The antibody Fv covered a largely helical face of a hemerythrin-like domain-containing protein from Pseudomonadota, a surface where methionines and leucines lay among polar and charged side chains.

Target sequence: MSTIVDFLGADHRACDDLFASAEAAAAQKNWDSARTLFTRFHEAMEHHLTMEEEVLFPAFEKRPGMAAGPTQVMRSEHVQMRGLMDDMANAVAASNRDGYLGLSETLNMLMQQHNLKEENMLYPMSDQVLNSERDGLIRTMEGMAR

Starting heavy and light variable domains: VH: QVQLQESGPGLVKPSETLSLTCTVSGFSLSGIQLHWVRQAPGKGLEWLGVIFSGGYTLYNTPFTSRLTISVDTSKNQFSLKLSSVTAADTAVYYCARNEDFLIAHWGQGTLVTVSS VL: EIVLTQSPDFQSVTPKEKVTITCRASQSVYKFLHWYQQKPDQSPKLLIKHASELLSGIPSRFSGSGSGTDFTLTINSLEAEDAATYYCQQDFYTEYTFGQGTKLEIK

Modelled complex:
């Protein structure tokens, strides 16, 4: 059976791949591809954040002794990431190469720093404290549309 | 190799705006998180905020109403403005850039004194 | 705000002694705790990242340990050049904070 680290970490890699593809297309001014690839990235990332916010974080937050501190930080960073993705959507729609690449570089750094916290702290802790629920949580996240 | 240099006036009058620049040389601004940290004489380090190369900023909460951090990519310069200063804002001001996601490479610092 | 409280504030030490500096966080920062050294009239220098990972070029007499709220910086055989002020710093929470510092002086 998969762990939360493995399941959501793999989803981070999938989002990273889509992100890199969209960035490459925008850098080459291949705007039809850039819009398509960014839309795929944006949807994949929103799905990732939604799996965490609707399934993982609530389960973590309900455990005794698990104050909302770590997931509160993650939720706050999700808001920042969504704001950047909204701005990138506007930039790619406008064929704004320099705007898109600047935002892309910012989001990449924020996203990788965020993922470091999740993969090295939150996901391992979740596998430990949610061990008995883990398979059910993963099945729920796998079943979420989109 | 990588150089960070703070510059600005050494003396600022109370109620005025403290304005500093950090000039970057030896690398592109790509991928930079540029932090501002200050140190009052004889005191510890205080994080003020960070700017990402694309202009995104995060500020330490006590400073949100007075602090502006910005970047001018055409000049390879980052700027700090702190309005309505008092003697409590007297400090050595450092700019520092990331390595990975850590505050790792520091400028030499510049002393700003707030005095009538 | 996450407060980092270091102990002691000041310590006068003899060369070759083992020196221990502690940092306690008001809330868990997990492993996102870093140590800096600041020699007189110099800029801070990053020594240890993520509680225990020594940066390249830092002498092996330095080590770090801990996680959560309680962290320790150890200098396992103090040298005269280690006279400095040491700061812990956290970057788990959005508003980065530093400890108040621990000054080491050589007797």
């Amino acid at each position: 059976m998969s762990t939360i680290v493995d399941f959501l970490g793999a989803d981070h890699r999938a989002c990273d791949d889509l992100f890199a593809s969209a960035e490459a297309a925008a850098a080459q001014k291949n705007w039809d591809s850039a819009r398509t690839l960014f839309t795929r990235f944006h949807e994949a990332m929103e799905h990732h954040l939604t799996m965490e916010e609707e399934v993982l974080f609530p389960a973590f937050e309900k455990r005794p002794g698990m104050a909302a501190g770590p997931t509160q930080v993650m939720r706050s960073e999700h808001v920042q990431m969504r704001g950047l993705m909204d701005d990138m959507a506007n930039a790619v729609a406008a064929s704004n190469r320099d705007g898109y690449l600047g935002l892309s570089e910012t989001l990449n750094m924020l996203m990788q720093q965020h993922n470091l916290k999740e993969e090295n702290m939150l996901y391992p802790m979740s596998d430990q404290v949610l061990n008995s629920e883990r398979d059910g949580l993963i099945r729920t996240m796998e079943g979420m549309a989109r | 190799q990588v150089q960070l240099q703070e510059s600005g006036p050494g003396l600022v009058k109370p109620s005025e705006t403290l304005s500093l620049t950090c000039t970057v040389s030896g690398f592109s601004l790509s991928g930079i998180q540029l932090h501002w940290v200050r140190q009052a004489p004889g005191k510890g380090l205080e994080w003020l905020g960070v700017i990402f190369s694309g202009g995104y900023t995060l500020y330490n909460t006590p400073f949100t109403s007075r602090l502006t951090i910005s970047v001018d990519t055409s000049k390879n310069q980052f700027s700090l403005k702190l309005s309505s200063v008092t003697a409590a804002d007297t400090a050595v001001y450092y700019c520092a850039r990331n390595e990975d996601f850590l505050i790792a490479h520091w400028g030499q610092g510049t002393l700003v004194t707030v005095s009538s | 705000e996450i407060v980092l409280t270091q102990s002691p504030d000041f310590q006068s030490v003899t060369p070759k002694e083992k020196v221990t500096i502690t940092c306690r966080a008001s809330q868990s920062v997990y492993k996102f705790l870093h140590w800096y050294q600041q020699k007189p009239d110099q800029s801070p220098k990053l020594l240890i990242k993520h509680a225990s990972e020594l940066l390249s070029g830092i002498p092996s007499r330095f080590s770090g340990s801990g996680s959560g709220t309680d962290f320790t910086l150890t200098i396992n055989s103090l040298e005269a050049e280690d006279a400095a002020t040491y700061y812990c710093q956290q970057d788990f929470y959005t508003e980065y904070t530093f400890g108040q510092g621990t000054k080491l002086e050589i007797k």

All structures and effects on binding described here were computed, not measured. Numbering runs sequentially along each chain, with antibody residues marked heavy or light and all others belonging to the target. Each mutant was compared with the template, the best design up to that point.

## Mutant 1: heavy 33 and light 94

Heavy glutamine 33 to phenylalanine was paired with light threonine 94 to serine. The glutamine had rested against Met109 and hydrogen-bonded to Gln113, while the threonine only grazed Gln80. Predicted binding was much weaker. The phenylalanine still met Met109 but could not form the hydrogen bond, and the serine had no stable contact. Losing a polar partner for Gln113 may have mattered, although neither edit was tested alone.

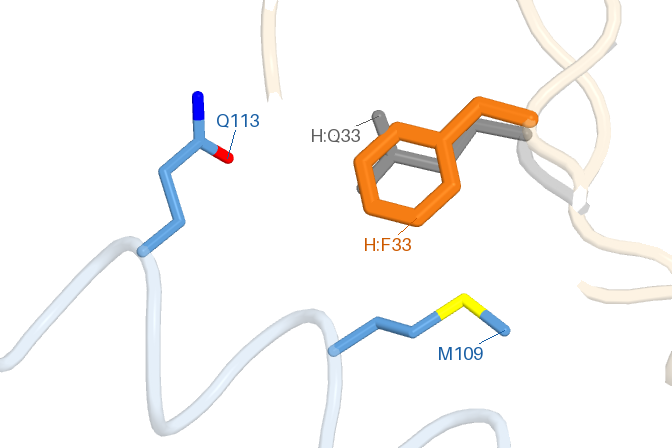
Heavy glutamine 33 (gray) to phenylalanine (orange), beside target Met109 and Gln113 (blue). Dashes in these pictures mark polar contacts in a single prediction; the description keeps to bonds found in a majority of the models.

## Mutant 2: light 91

Light aspartate 91 to glutamate lengthened a side chain that had only brushed Lys117. The edit was predicted to impair binding severely. Glutamate hydrogen-bonded to Gln113 and heavy Phe101 reached Leu116, but heavy Gln33 lost its own bond to Gln113. The longer acid may have intruded on an existing polar arrangement.

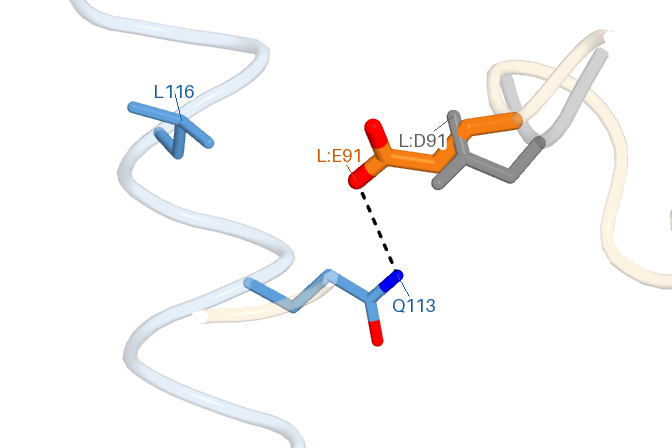
Light aspartate 91 to glutamate, with target Gln113 and Leu116.

## Mutant 3: heavy 101 and light 91

Heavy phenylalanine 101 to tyrosine altered a ring lying across Met109, Gln112 and Gln113, while light aspartate 91 to asparagine removed a charge near Lys117. Predicted binding was weaker. Tyrosine kept the ring's contacts and asparagine skimmed Gln113 and Lys117, but the bond from heavy Gln33 to Gln113 disappeared. Reduced attraction to the lysine was one possible cause.

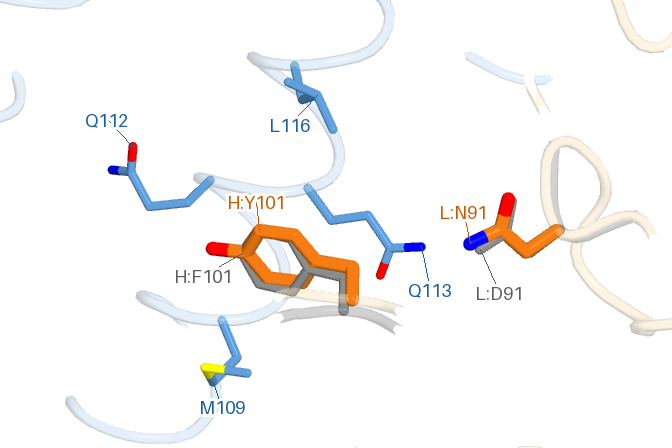
Heavy phenylalanine 101 to tyrosine and light aspartate 91 to asparagine, with target Met109, Gln112, Gln113 and Leu116.

## Mutant 4: heavy 52 and 56

Heavy phenylalanine 52 to glutamine accompanied heavy tyrosine 56 to asparagine. The first ring had covered Thr106, Met109 and Leu110, and the second Gln80, Leu84 and Thr106. Together the edits were predicted to impair binding greatly. The antibody could not be placed reliably, so its new contacts were unknown. Small polar amides probably could not replace so much aromatic surface.

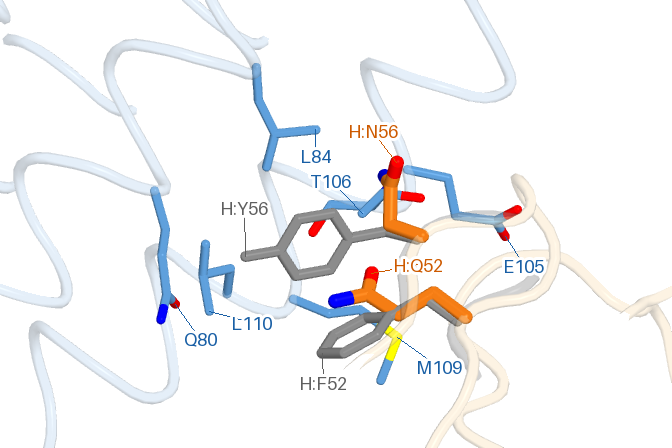
Heavy phenylalanine 52 to glutamine and tyrosine 56 to asparagine, overlaid on the template's pose near target Gln80, Leu84, Thr106, Met109 and Leu110.

## Mutant 5: light 92

Light phenylalanine 92 to tyrosine added a hydroxyl to a ring nestled among Pro70, Val73, Met74, Lys117 and Met121. Predicted binding weakened. Those contacts and a backbone hydrogen bond to Lys117 survived, and tyrosine added a bond to the Pro70 backbone, while heavy Gln33 lost its bond to Gln113. The new bond may not have repaid the cost of stripping water from the hydroxyl.

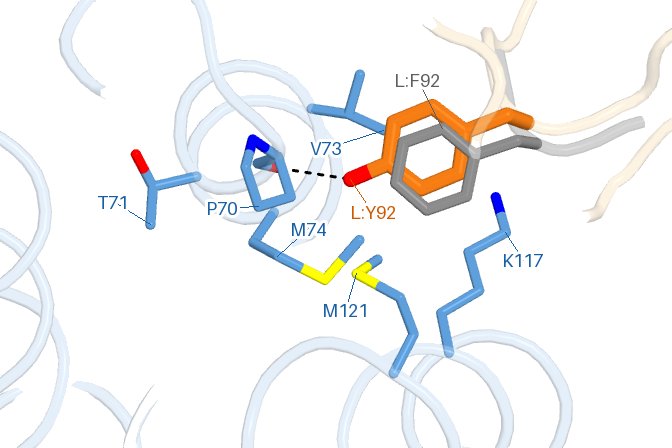
Light phenylalanine 92 to tyrosine, among target Pro70, Val73, Met74, Lys117 and Met121.

## Mutant 6: heavy 52 and 101

Heavy phenylalanine 52 to tryptophan and heavy phenylalanine 101 to leucine changed rings that shared Met109, the former also touching Thr106 and Leu110, the latter Gln112 and Gln113. The pair was predicted to impair binding. Leucine retained its predecessor's partners, but tryptophan missed Leu110, and light Phe92 parted from Met74. Hydrophobic packing seemed poorer, though either edit could have been responsible.

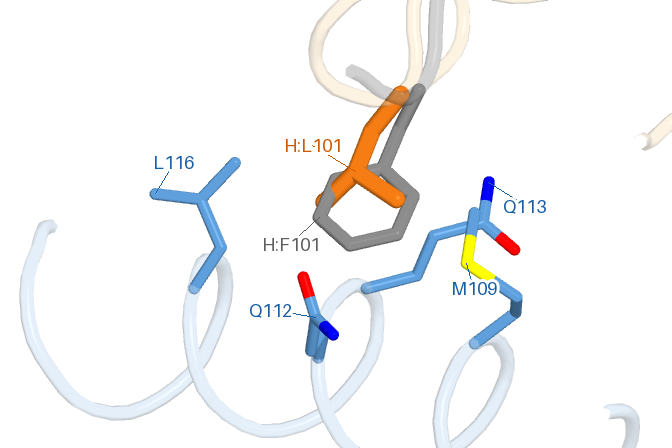
Heavy phenylalanine 101 to leucine, with target Met109, Gln112, Gln113 and Leu116.

## Mutant 7: heavy 53

Heavy serine 53 to proline replaced a hydrogen-bond partner of Glu105 in the second heavy-chain binding loop. Predicted binding was stronger, and this mutant became the template. Proline lay against Glu105 and Met109, and its backbone hydrogen-bonded to Thr106. In this setting, close packing by the ring may have outweighed the serine's bond.

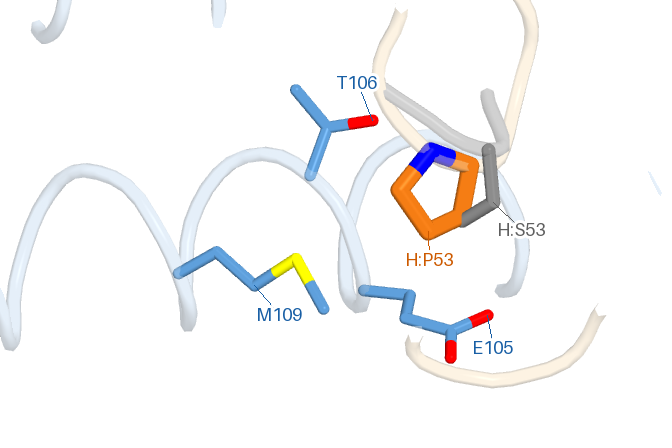
Heavy serine 53 to proline, beside target Glu105, Thr106 and Met109.

## Mutant 8: light 31

Light lysine 31 to methionine changed a residue in the first light-chain loop that had no lasting contact with the target. The edit was predicted to improve binding and was carried forward. Methionine settled against Met121. A flexible, uncharged side chain probably suited that nonpolar neighbor better than lysine did.

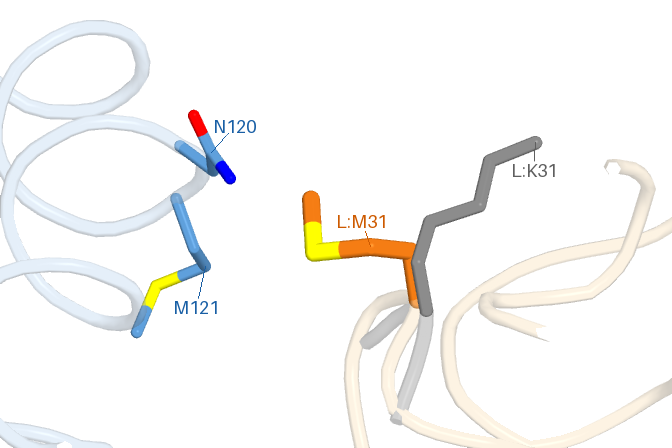
Light lysine 31 to methionine, near target Asn120 and Met121.

## Mutant 9: heavy 101

Heavy phenylalanine 101 to tyrosine was now made alone, at the ring spanning Met109, Gln112 and Gln113. Predicted binding was about the same, and the template stood. Tyrosine kept these contacts, while Gln113 exchanged a hydrogen bond with light Tyr96 for one with heavy Gln33, which the current template lacked. This tolerance pointed to light Asn91 as the likelier liability in mutant 3, although the templates differed.

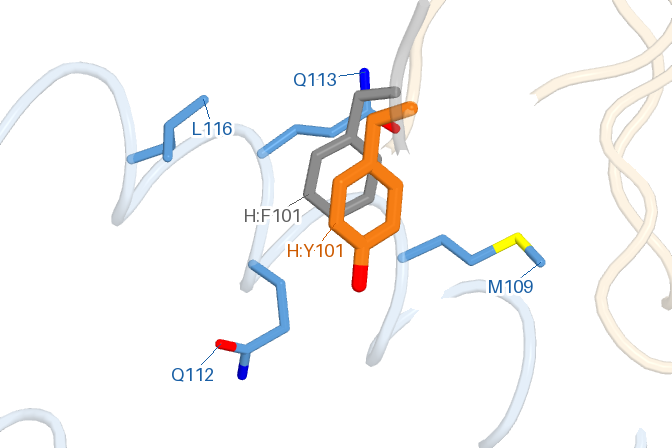
Heavy phenylalanine 101 to tyrosine, with target Met109, Gln112, Gln113 and Leu116.

## Mutant 10: heavy 52

Heavy phenylalanine 52 to histidine put a smaller, more polar ring where the old one had touched Thr106, Met109 and Leu110. Predicted binding hardly changed, and phenylalanine stayed. Histidine retained only Leu110, but hydrogen bonds appeared between heavy Gln33 and Gln113 and between the backbones of heavy Pro53 and Thr106. These may have offset the lost packing.

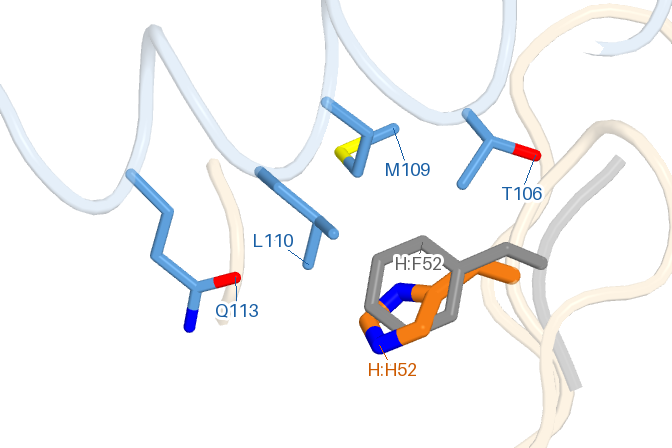
Heavy phenylalanine 52 to histidine, with target Thr106, Met109, Leu110 and Gln113.

## Mutant 11: heavy 53 and light 52

Heavy proline 53 to serine came with light serine 52 to asparagine. The proline had leaned on Glu105 and Met109, whereas the light-chain serine had no regular partner. Predicted binding stayed level, so the template was kept. Heavy Ser53 again bonded to Glu105, heavy Gln33 regained Gln113, and the asparagine found no stable contact. Proline's earlier advantage may therefore have depended on context, or the second edit compensated for its removal.

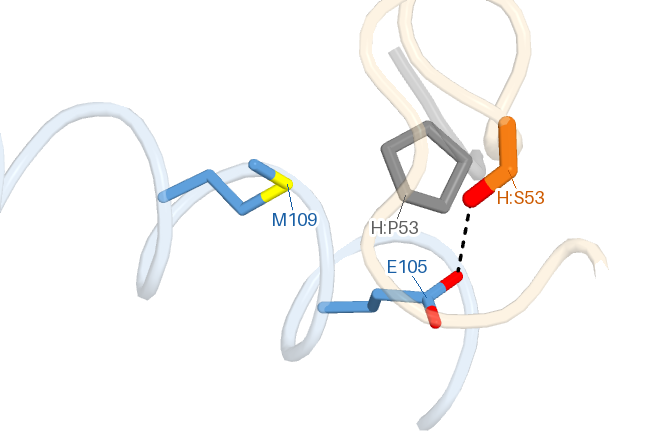
Heavy proline 53 to serine, beside target Glu105 and Met109.

## Mutant 12: light 30

Light tyrosine 30 to isoleucine replaced a ring stretching across Pro70, Met121 and Met125. The mutant's predicted binding was far weaker. Isoleucine held Pro70 and Met121 but fell short of Met125, and light Phe92 lost touch with Met121. The shorter, branched side chain apparently could neither span this patch nor support the neighboring packing.

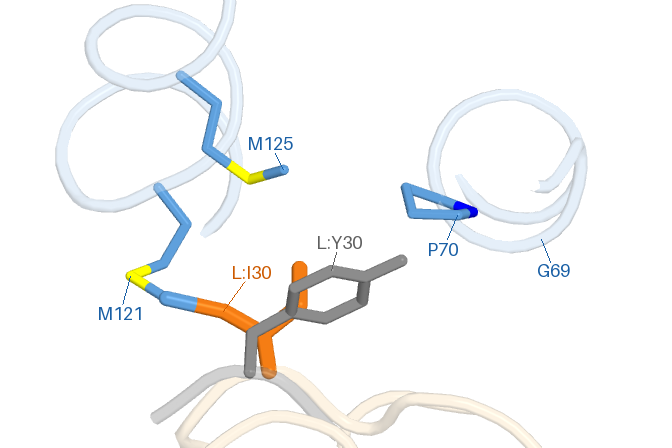
Light tyrosine 30 to isoleucine, with target Gly69, Pro70, Met121 and Met125.

## Mutant 13: light 32

Light phenylalanine 32 to isoleucine changed a residue seated against Leu116, Lys117 and Met121. This was predicted to impair binding sharply. Isoleucine made no persistent contact with the target, suggesting that a ring's reach and flat face were needed to meet these side chains.

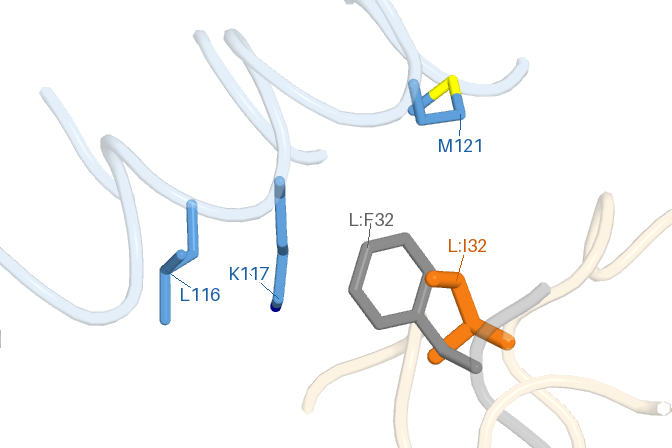
Light phenylalanine 32 to isoleucine, with target Leu116, Lys117 and Met121.

## Mutant 14: heavy 58

Heavy leucine 58 to tyrosine enlarged a residue that had scarcely reached Gln80. Predicted binding was weaker than the template's. Tyrosine met Gln80 more fully, while heavy Tyr56 left Leu110, touched Leu84 and Leu103, and hydrogen-bonded to Asp87. These contacts did not readily explain the result, though disturbing heavy Tyr56 may have carried a cost.

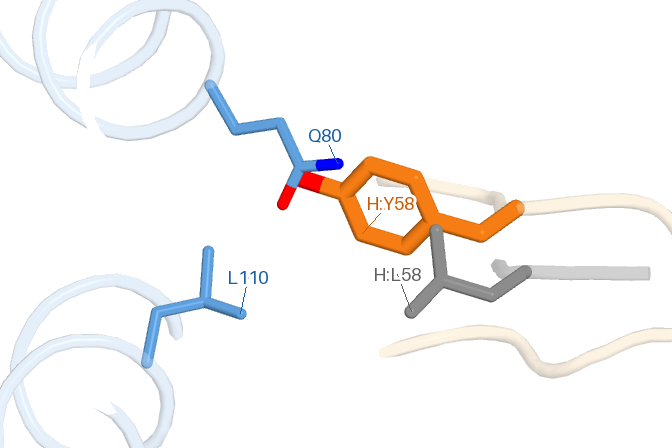
Heavy leucine 58 to tyrosine, with target Gln80 and Leu110.

## Mutant 15: light 92

Light phenylalanine 92 to tryptophan widened the ring among Pro70, Val73, Met74, Lys117 and Met121. The edit left predicted binding essentially unchanged and was not retained. Tryptophan preserved those contacts and the backbone bond to Lys117, and heavy Gln33 bonded to Gln113. The site seemed to accept extra bulk more readily than tyrosine's hydroxyl.

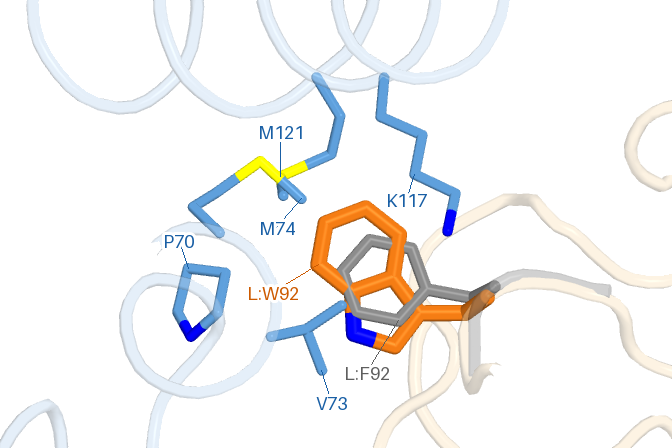
Light phenylalanine 92 to tryptophan, among target Pro70, Val73, Met74, Lys117 and Met121.

## Mutant 16: heavy 30 and light 32

Heavy serine 30 to histidine was combined with light phenylalanine 32 to tryptophan. The serine had hydrogen-bonded to Glu105, and the ring had touched Leu116, Lys117 and Met121. The combination was predicted to improve binding, and both edits entered the template. Each new residue kept its predecessor's partners. Gln113 switched its hydrogen bond from light Tyr96 to heavy Gln33, light Met31 lost Met121, and light Phe92 lost Met74. Tryptophan's broader face may have helped, but its contribution could not be separated from histidine's.

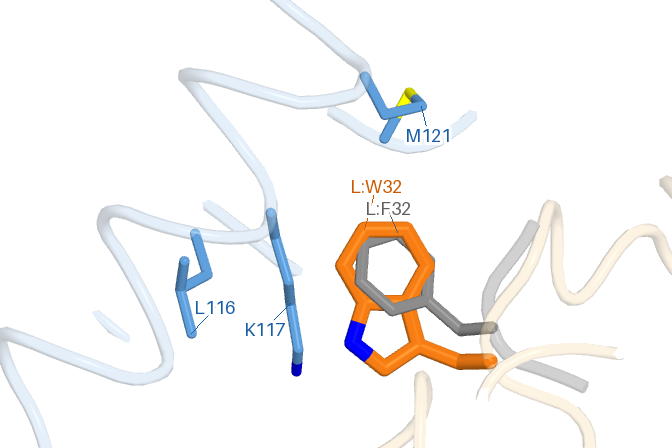
Light phenylalanine 32 to tryptophan, with target Leu116, Lys117 and Met121.

## Mutant 17: heavy 101

Heavy phenylalanine 101 to proline altered the third heavy-chain loop where it covered Met109, Gln112, Gln113 and Leu116. Weaker binding was predicted, and the template remained. Proline touched only Gln113, probably because its ring, tied back to the main chain, could not extend along the helix.

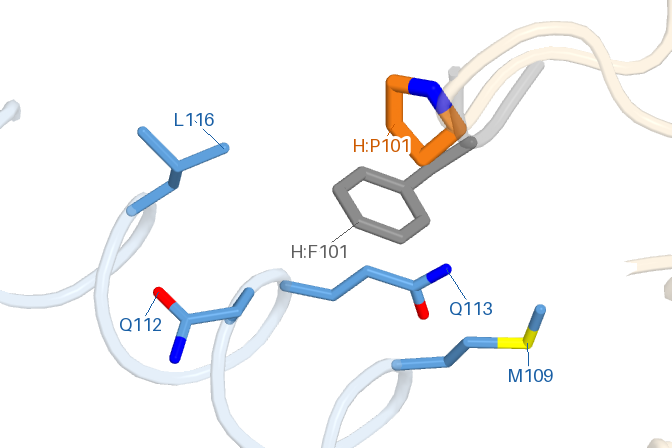
Heavy phenylalanine 101 to proline, with target Met109, Gln112, Gln113 and Leu116.

## What the predictions favored

Mutant 16 ranked highest, with far stronger predicted binding than the starting antibody. It carried heavy His30, heavy Pro53, light Met31 and light Trp32.

Its sequence: VH: QVQLQESGPGLVKPSETLSLTCTVSGFSLHGIQLHWVRQAPGKGLEWLGVIFPGGYTLYNTPFTSRLTISVDTSKNQFSLKLSSVTAADTAVYYCARNEDFLIAHWGQGTLVTVSS VL: EIVLTQSPDFQSVTPKEKVTITCRASQSVYMWLHWYQQKPDQSPKLLIKHASELLSGIPSRFSGSGSGTDFTLTINSLEAEDAATYYCQQDFYTEYTFGQGTKLEIK

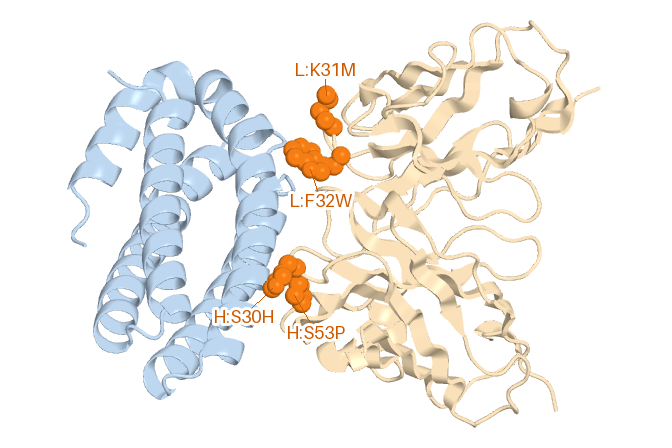
The final complex, with the target pale blue, the antibody pale orange, and side chains that differ from the start as orange spheres.

The predictions favored aromatic coverage of the target's nonpolar patches. Around Pro70 and Met121, this meant light Tyr30, with phenylalanine or tryptophan at light 32 and 92. Along the helix bearing Met109, it meant heavy Phe52, heavy Tyr56 and heavy Phe101, with histidine tolerated at heavy 52 and tyrosine at heavy 101. Methionine was preferred to lysine at light 31, while the case for heavy Pro53 was less firm.

Polar partners completed the fit: heavy His30 and the backbone of heavy Gly31 for Glu105, heavy Gln33 for Gln113, and the backbone of light Phe92 for Lys117. Light 91 was best left as aspartate. The predictions argued against trading interface aromatics for aliphatic residues or small amides, and against tyrosine at light 92 or heavy 58, where added contacts came with weaker predicted binding.